# Side-chain mutations in a minibinder against a Bacillus YpoC-like protein

The target was a YpoC-like domain-containing protein from Bacillus.

Target sequence: MGKQLNVNIPTPFLHPLFFKESGQEFELHDESLETLVDLPFIYDIAHCLSIETNKPWEEREQTVAYLLSRWFESKNLLRELFGNRRRNEAKPIMSTNIAAFIMALNWTNKKPVTTLTNWKDALGTLEIKPVNCLERLEYIINSPDHYHSYLQLVELFEELNKQYQLSIMKEKSSLRT

Starting binder sequence: SRHLSRAEFERYAAELRRALERARAASTGSNREFADKYLDFNAGAQSADELDFVPRALESVFGV

Here is the predicted structure of the unmutated complex.
Amino acid sequence: MGKQLNVNIPTPFLHPLFFKESGQEFELHDESLETLVDLPFIYDIAHCLSIETNKPWEEREQTVAYLLSRWFESKNLLRELFGNRRRNEAKPIMSTNIAAFIMALNWTNKKPVTTLTNWKDALGTLEIKPVNCLERLEYIINSPDHYHSYLQLVELFEELNKQYQLSIMKEKSSLRT
Amino acid sequence: SRHLSRAEFERYAAELRRALERARAASTGSNREFADKYLDFNAGAQSADELDFVPRALESVFGV
């Protein structure tokens, strides 16, 4: 019998792109890597509520790498969907991957996501981030079903990945000896 | 984690350097700038465990 985590989505995370109502319940049966994407923000929300779970931002070598690998799969699917004018099918996949980008961005900085409703201020505190990330991400969040938003998301992930890889390399070098 | 002789380590590092140089030559802008940063890392690596991060970057950043 797995664990079931029943939480109301706390106020900082009530952003309509990701959560439609505050009464939503999460069912967390295990803490596998798949849950990082399938249950977006579940560990960040648990942290906000002082519920003991994995802390993916403390294991970024594994967790961010997983988010990036799932993004690569979604990138190809989204290209096909937008190319065939299937925006309605693309939109939920865009929402999932916008969530994955926000998690990857924060966890690359070794920080949990703390807020989605005030994400611009939170973004300003991050050292590792794509150039002009605030304006680019704002466009994507406001127009998630647009092909241009998909193209911008592709660029944001590519830029984050380059900085993430370098940050991992620098950390490994600094731990030598 | 794995152990390489010094000769094996130097051959591995050289192979990765050549792959990064090819990726750099095929790149412009930000990709080229980061290829240079990865080359600097590769030159300073002192173990196979460190070098193994270079293939990760080659695949995920440059698709090779």

All structures and effects on binding were computed, and none has been tested experimentally.

## Helix 2 and its surroundings

The first binder mutant was p.Asn31Lys + p.Tyr38Arg + p.Gly44Ala + p.Arg56Lys. Asn31 and Tyr38 had hydrogen-bonded to target Lys162, with Tyr38 also lying against target Gln165, Leu166 and Met169. Gly44 had grazed target Arg176, and Arg56 had formed a salt bridge with target Glu61. The combination was predicted to be very harmful. No reliable complex emerged, perhaps because positive charges had been placed near target Lys162.

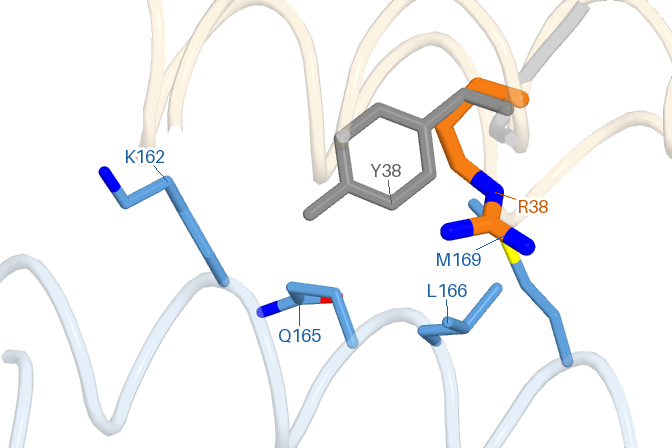
Binder p.Tyr38Arg, overlaid on the starting pose, near target Lys162, Gln165, Leu166 and Met169 (old side chain gray, new orange, target blue). Only one of the repeated predictions is pictured each time, with dashes for its possible hydrogen bonds; only those that persist from model to model count as bonds in the text.

Also built from the start, p.Glu33Asp + p.Tyr38Leu + p.Ala57Val + p.Val61Ile replaced the same tyrosine, the noncontacting Glu33, and two helix 3 residues: Ala57, against target Gln165, and Val61, against target Lys162. Predicted to be helpful, it became the current lead. Leu38 kept only target Met169, Val57 stayed on Gln165, and Ile61 added target Asn161, while binder Phe41 gained target Lys172 and Arg176. Redistributing hydrophobic bulk may have seated the helices better, although no mutation was isolated.

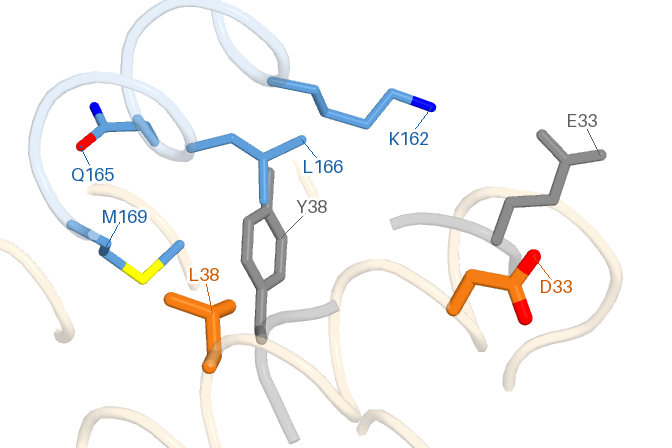
Binder p.Tyr38Leu and p.Glu33Asp, with target Lys162, Gln165, Leu166 and Met169.

## The loops and the end of helix 3

The mutant p.Thr28Gly + p.Ser47Thr altered two loop residues without lasting target contacts. It was predicted to be helpful and was carried forward. Neither replacement touched the target, but binder Gln46 gained a hydrogen bond to the backbone of target Thr177, and binder Glu50 settled against target Arg176, suggesting an indirect effect through loop shape.

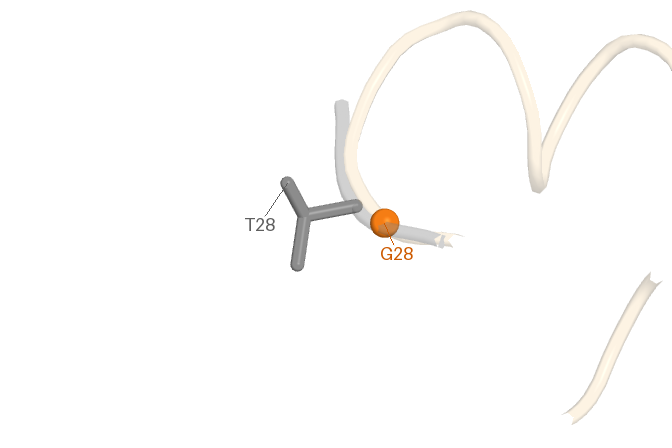
Binder p.Thr28Gly, with no target residue close enough to draw.

In the current lead, Ala45 skimmed target Arg176, and Ile61 rested on target Asn161, Lys162 and Gln165. Replacing both, as p.Ala45Asp + p.Ile61Leu, was predicted to be highly harmful. The model found no dependable arrangement. Leucine branches farther from the backbone than isoleucine and may have fitted poorly, though the aspartate could equally have been responsible.

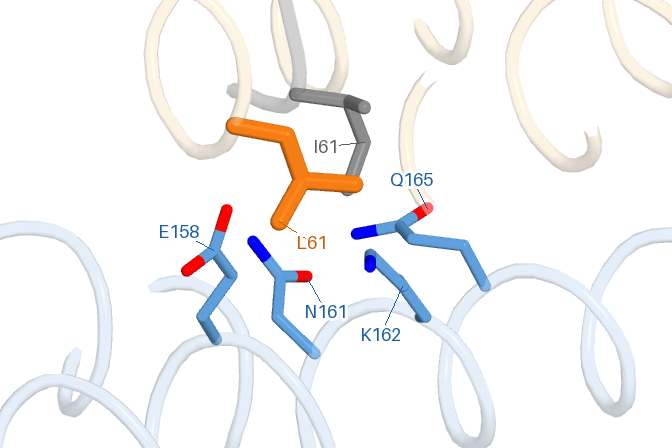
Binder p.Ile61Leu beside target Glu158, Asn161, Lys162 and Gln165.

Next came p.Leu38Met + p.Gly44Ser + p.Ser60Arg + p.Ile61Met. Besides Ile61, it replaced Leu38 on target Met169, Gly44, whose backbone hydrogen-bonded to target Arg176, and Ser60, which hydrogen-bonded to target Asn161. The prediction was strongly harmful, and the binder's placement became uncertain. Longer side chains may have crowded a close-fitting surface.

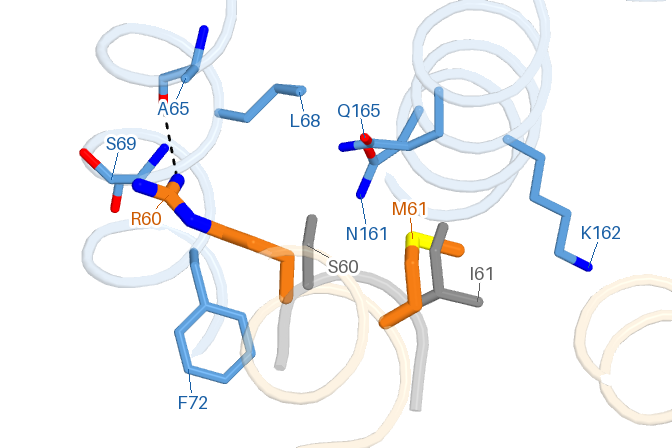
Binder p.Ile61Met and p.Ser60Arg among target Ala65, Leu68, Ser69, Phe72, Asn161, Lys162 and Gln165.

## Helix 1 and the contact surface opposite

Two helix 1 residues that made no steady target contact were exchanged in p.Arg18Lys + p.Leu20Ile. This conservative pair was predicted to be helpful and joined the current lead. Both positions stayed off the target, and binder Phe41 lost its packing against target Arg176, so the contacts did not explain the gain.

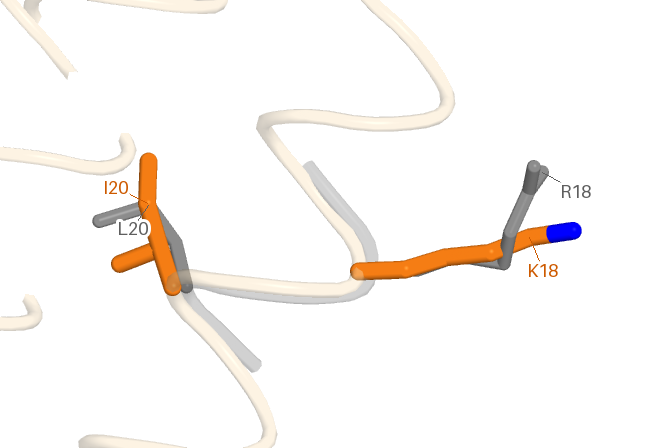
Binder p.Arg18Lys and p.Leu20Ile, with no target residue within drawing range.

The mutant p.Gln46Tyr + p.Ile61Thr replaced Gln46, which leaned on target Arg176, and Ile61, still on target Asn161, Lys162 and Gln165. It was predicted to be severely harmful, yielding no trustworthy complex. Threonine retains isoleucine's branching but is smaller and polar, so lost hydrophobic packing was one possible cause, and the bulky loop tyrosine another.

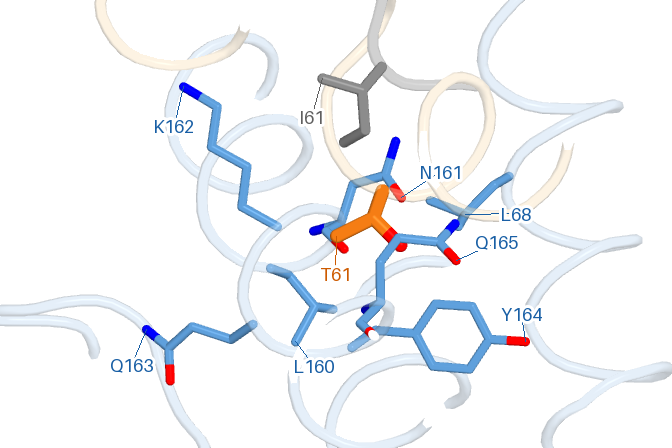
Binder p.Ile61Thr, overlaid on the earlier pose, with target Leu68 and Leu160 through Gln165.

Neither Ala23 in helix 1 nor Glu59 in helix 3 touched the target consistently. Their replacement, p.Ala23Val + p.Glu59Lys, was predicted to be harmless but offered no advantage, and was not kept. Both new residues also stayed clear, which probably explained why even a charge reversal was tolerated.

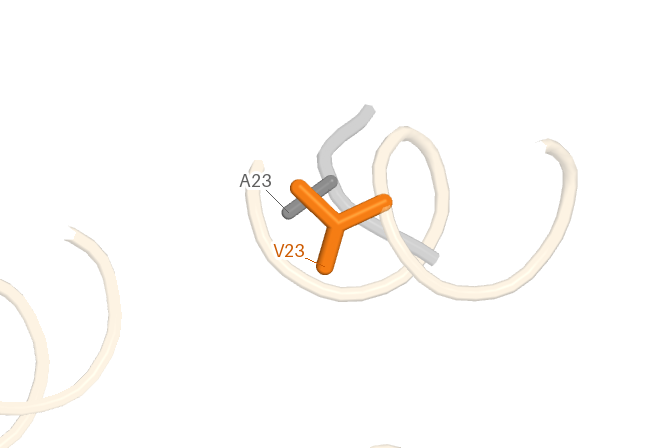
Binder p.Ala23Val, with no target residue near enough to show.

## Helix 3 and the preceding loop

Binder Phe53 lay against target Ile168, Met169 and Lys172, and was changed together with the isoleucine on target Asn161, Lys162 and Gln165 in p.Phe53Tyr + p.Ile61Ser. The pair was predicted to be harmful. Tyr53 preserved the ring's contacts, reached target Glu61 and hydrogen-bonded to target Gln165. Ser61 made only a hydrogen bond to target Asn161, while binder Ser60 switched from Asn161 to Gln165. The new polar bonds apparently failed to replace isoleucine's packing.

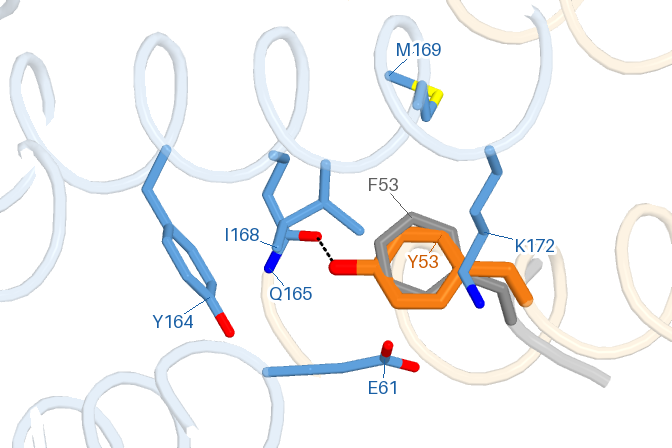
Binder p.Phe53Tyr with target Glu61, Tyr164, Gln165, Ile168, Met169 and Lys172.

The mutant p.Gln46Lys + p.Glu50Pro altered two partners of target Arg176: Gln46 packed against it, and Glu50 also formed a salt bridge. A very harmful effect was predicted, with no credible docking. Proline removed the negative charge and could have distorted helix 3, while lysine may have repelled the arginine.

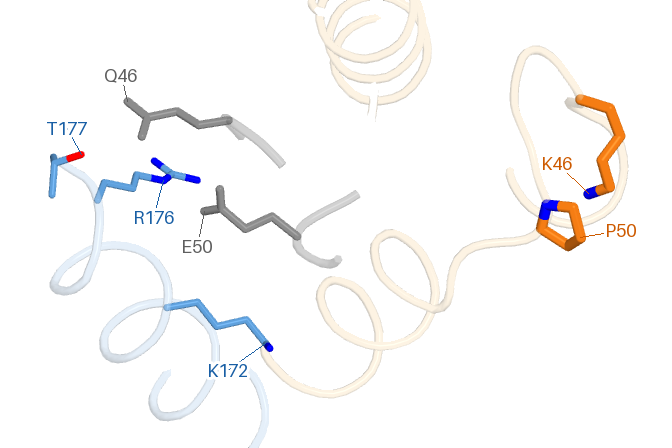
Binder p.Glu50Pro and p.Gln46Lys, overlaid on the earlier pose, near target Lys172, Arg176 and Thr177.

## The surface around target Met169

With p.Leu38Ala + p.Glu50Asp, the leucine on target Met169 and the glutamate paired with target Arg176 were both shortened. This was predicted to be harmful. Asp50 retained the salt bridge, but Ala38 scarcely reached Met169, and binder Phe41 lost its backbone hydrogen bond to Arg176. Reduced coverage of the methionine was a plausible cause.

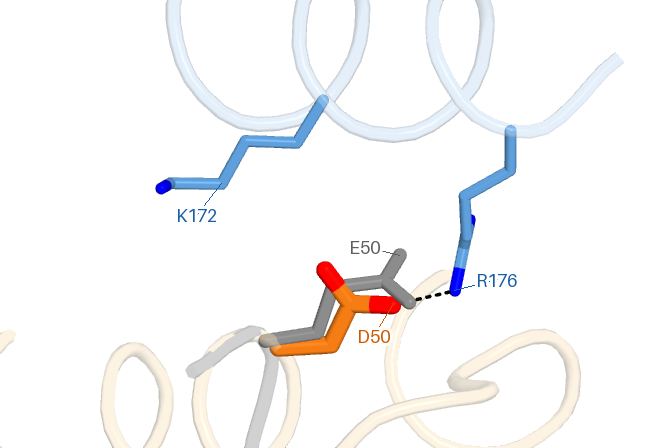
Binder p.Glu50Asp beside target Lys172 and Arg176.

Both residues replaced in p.Leu38Lys + p.Phe53Tyr had touched target Met169, Phe53 also meeting target Ile168 and Lys172. The mutant was predicted to be highly harmful and could not be placed reliably. As with arginine earlier, a positive charge at binder position 38 may have suited this hydrophobic patch poorly.

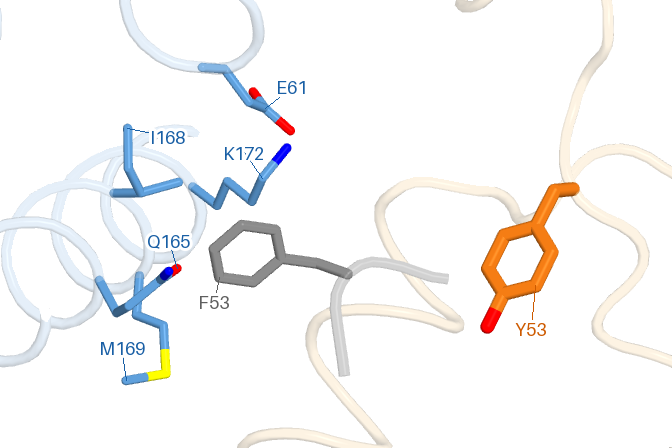
Binder p.Phe53Tyr, overlaid on the earlier pose, with target Glu61, Gln165, Ile168, Met169 and Lys172.

The mutant p.Ala23Val + p.Asn42Leu + p.Pro55Ala + p.Glu59Lys changed residues across all three helices, none in sustained contact with the target. It was predicted to be helpful and became the current lead. The replacements made no steady contacts either, although binder Phe41 regained its packing on target Arg176. Because Val23 and Lys59 together had been neutral, the gain probably involved Leu42 or Ala55. Both favor helices more than their predecessors and may have steadied the fold.

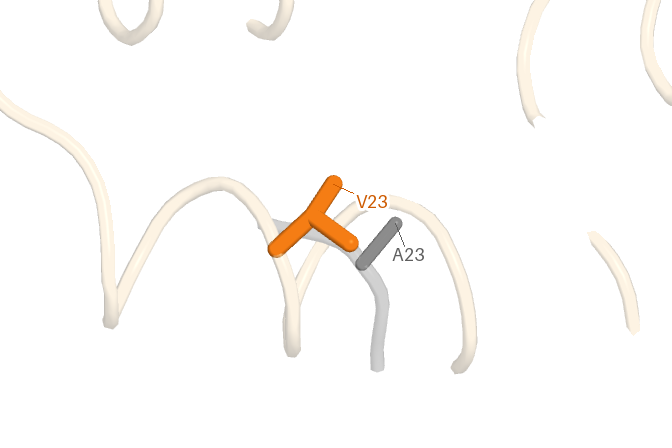
Binder p.Ala23Val, shown without target residues because none lay nearby.

## The aromatic residues and their neighbors

In p.Phe41Tyr + p.Phe53Met, two rings on target Met169 and Lys172 were replaced. Phe41 had also packed against and hydrogen-bonded to target Arg176, and Phe53 had touched target Ile168. The change was predicted to be very harmful. Met53 kept its predecessor's partners, but Tyr41 retained only Met169, and binder Phe34 lost target Gln165 and Met169. The added hydroxyl may have displaced helix 2, though losing the ring at 53 could also have mattered.

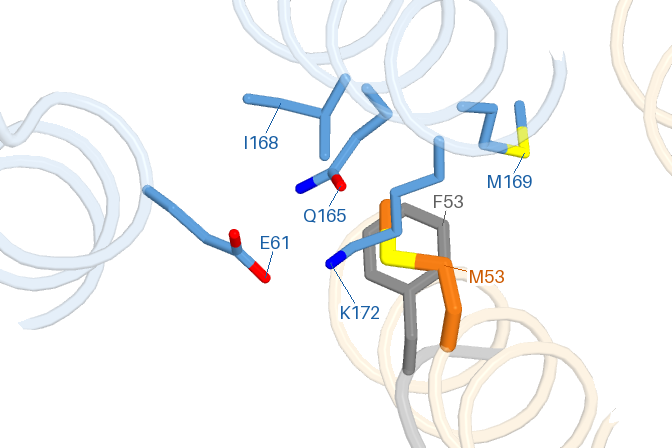
Binder p.Phe53Met with target Glu61, Gln165, Ile168, Met169 and Lys172.

The mutant p.Lys37Arg + p.Phe53Tyr changed the lysine lying on target Leu166 and the ring on target Ile168, Met169 and Lys172. Predicted to be harmless, it left the current lead in place. Arg37 kept the leucine contact, and Tyr53 preserved the packing while hydrogen-bonding to the side chain and backbone of target Gln165. Tyrosine's apparent tolerance here suggested that its earlier partners, Ser61 and Lys38, had caused those declines.

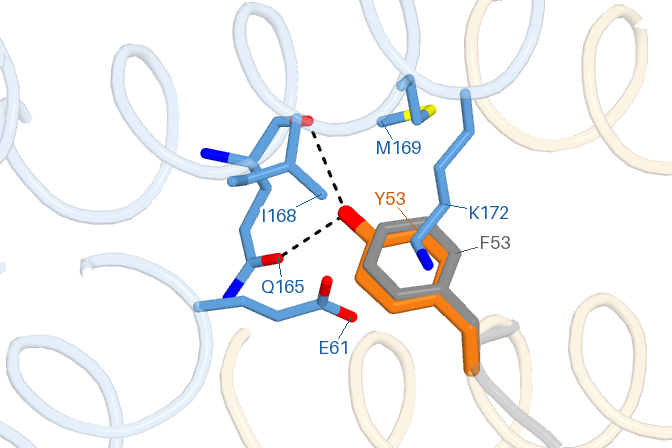
Binder p.Phe53Tyr among target Glu61, Gln165, Ile168, Met169 and Lys172.

The same two contact residues, along with the noncontacting His3 and Ile20, were replaced in p.His3Asn + p.Ile20Leu + p.Lys37Ala + p.Phe53Tyr. This set was predicted to be harmless, with no gain, and was not adopted. Tyr53 again bonded to target Gln165, whereas Ala37 only brushed target Leu166 and Met169, implying that a long side chain at binder position 37 was dispensable.

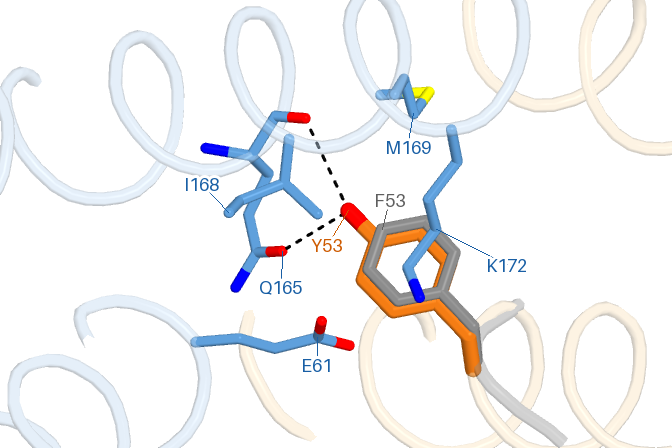
Binder p.Phe53Tyr facing target Glu61, Gln165, Ile168, Met169 and Lys172.

In p.Phe34Leu + p.Leu38Val + p.Gln46Glu + p.Glu50Lys, the original Phe34 had spanned target Lys162, Gln165, Leu166 and Met169. Leu38 had touched target Met169, and Gln46 and Glu50 had engaged target Arg176. The mutant was predicted to be harmful and was discarded. Leu34 kept only Leu166, Val38 remained on Met169, Glu46 grazed target Thr177, and Lys50 bonded to the backbone of target Leu175. Binder Phe41 and Gly44 also released Arg176. Reduced packing and the lost salt bridge probably both contributed.

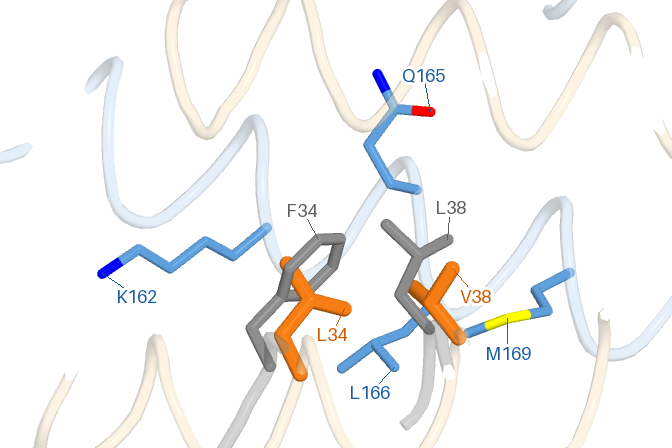
Binder p.Phe34Leu and p.Leu38Val with target Lys162, Gln165, Leu166 and Met169.

## What the predictions favored

The best design was the lead that had acquired p.Ala23Val + p.Asn42Leu + p.Pro55Ala + p.Glu59Lys. Its modelled interface was confident, and it was predicted to be far better than the start.

Final binder sequence: SRHLSRAEFERYAAELRKAIERVRAASGGSNRDFADKLLDFLAGAQTADELDFVARVLKSIFGV

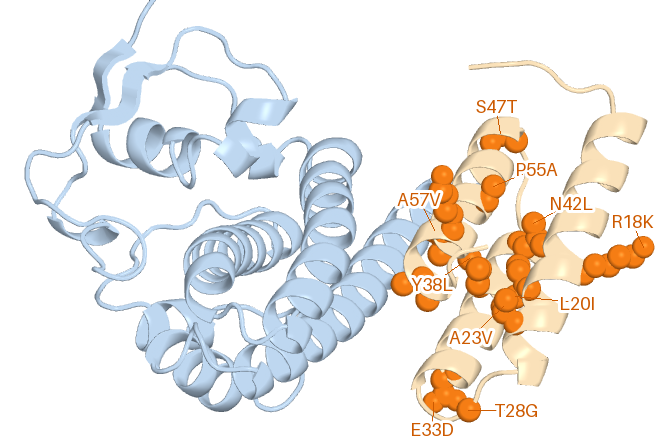
The final complex, with the target pale blue, the binder pale orange and side chains differing from the start as orange spheres.

The predictions favored hydrophobic coverage of the target helix around Met169, supplied by binder Phe34, Leu38, Phe41 and an aromatic ring at 53, either phenylalanine or tyrosine. Binder Val57 and Ile61 extended this packing toward target Gln165, Lys162 and Asn161. Around it, binder Ser30 and Asn31 hydrogen-bonded to target Lys162, Ser60 bonded to target Asn161, and Arg56 paired with target Glu61. Target Arg176 was held by binder Glu50, Gln46 and the backbones of Phe41 and Gly44. Binder position 37 was permissive, and several predicted gains arose away from the interface.

Because mutations always came in groups, the warnings are inferences. The predictions argued against positive or small side chains at binder position 38, polar or differently shaped replacements for Ile61, tyrosine at 41, a smaller residue at 34, and losing the acid at 50.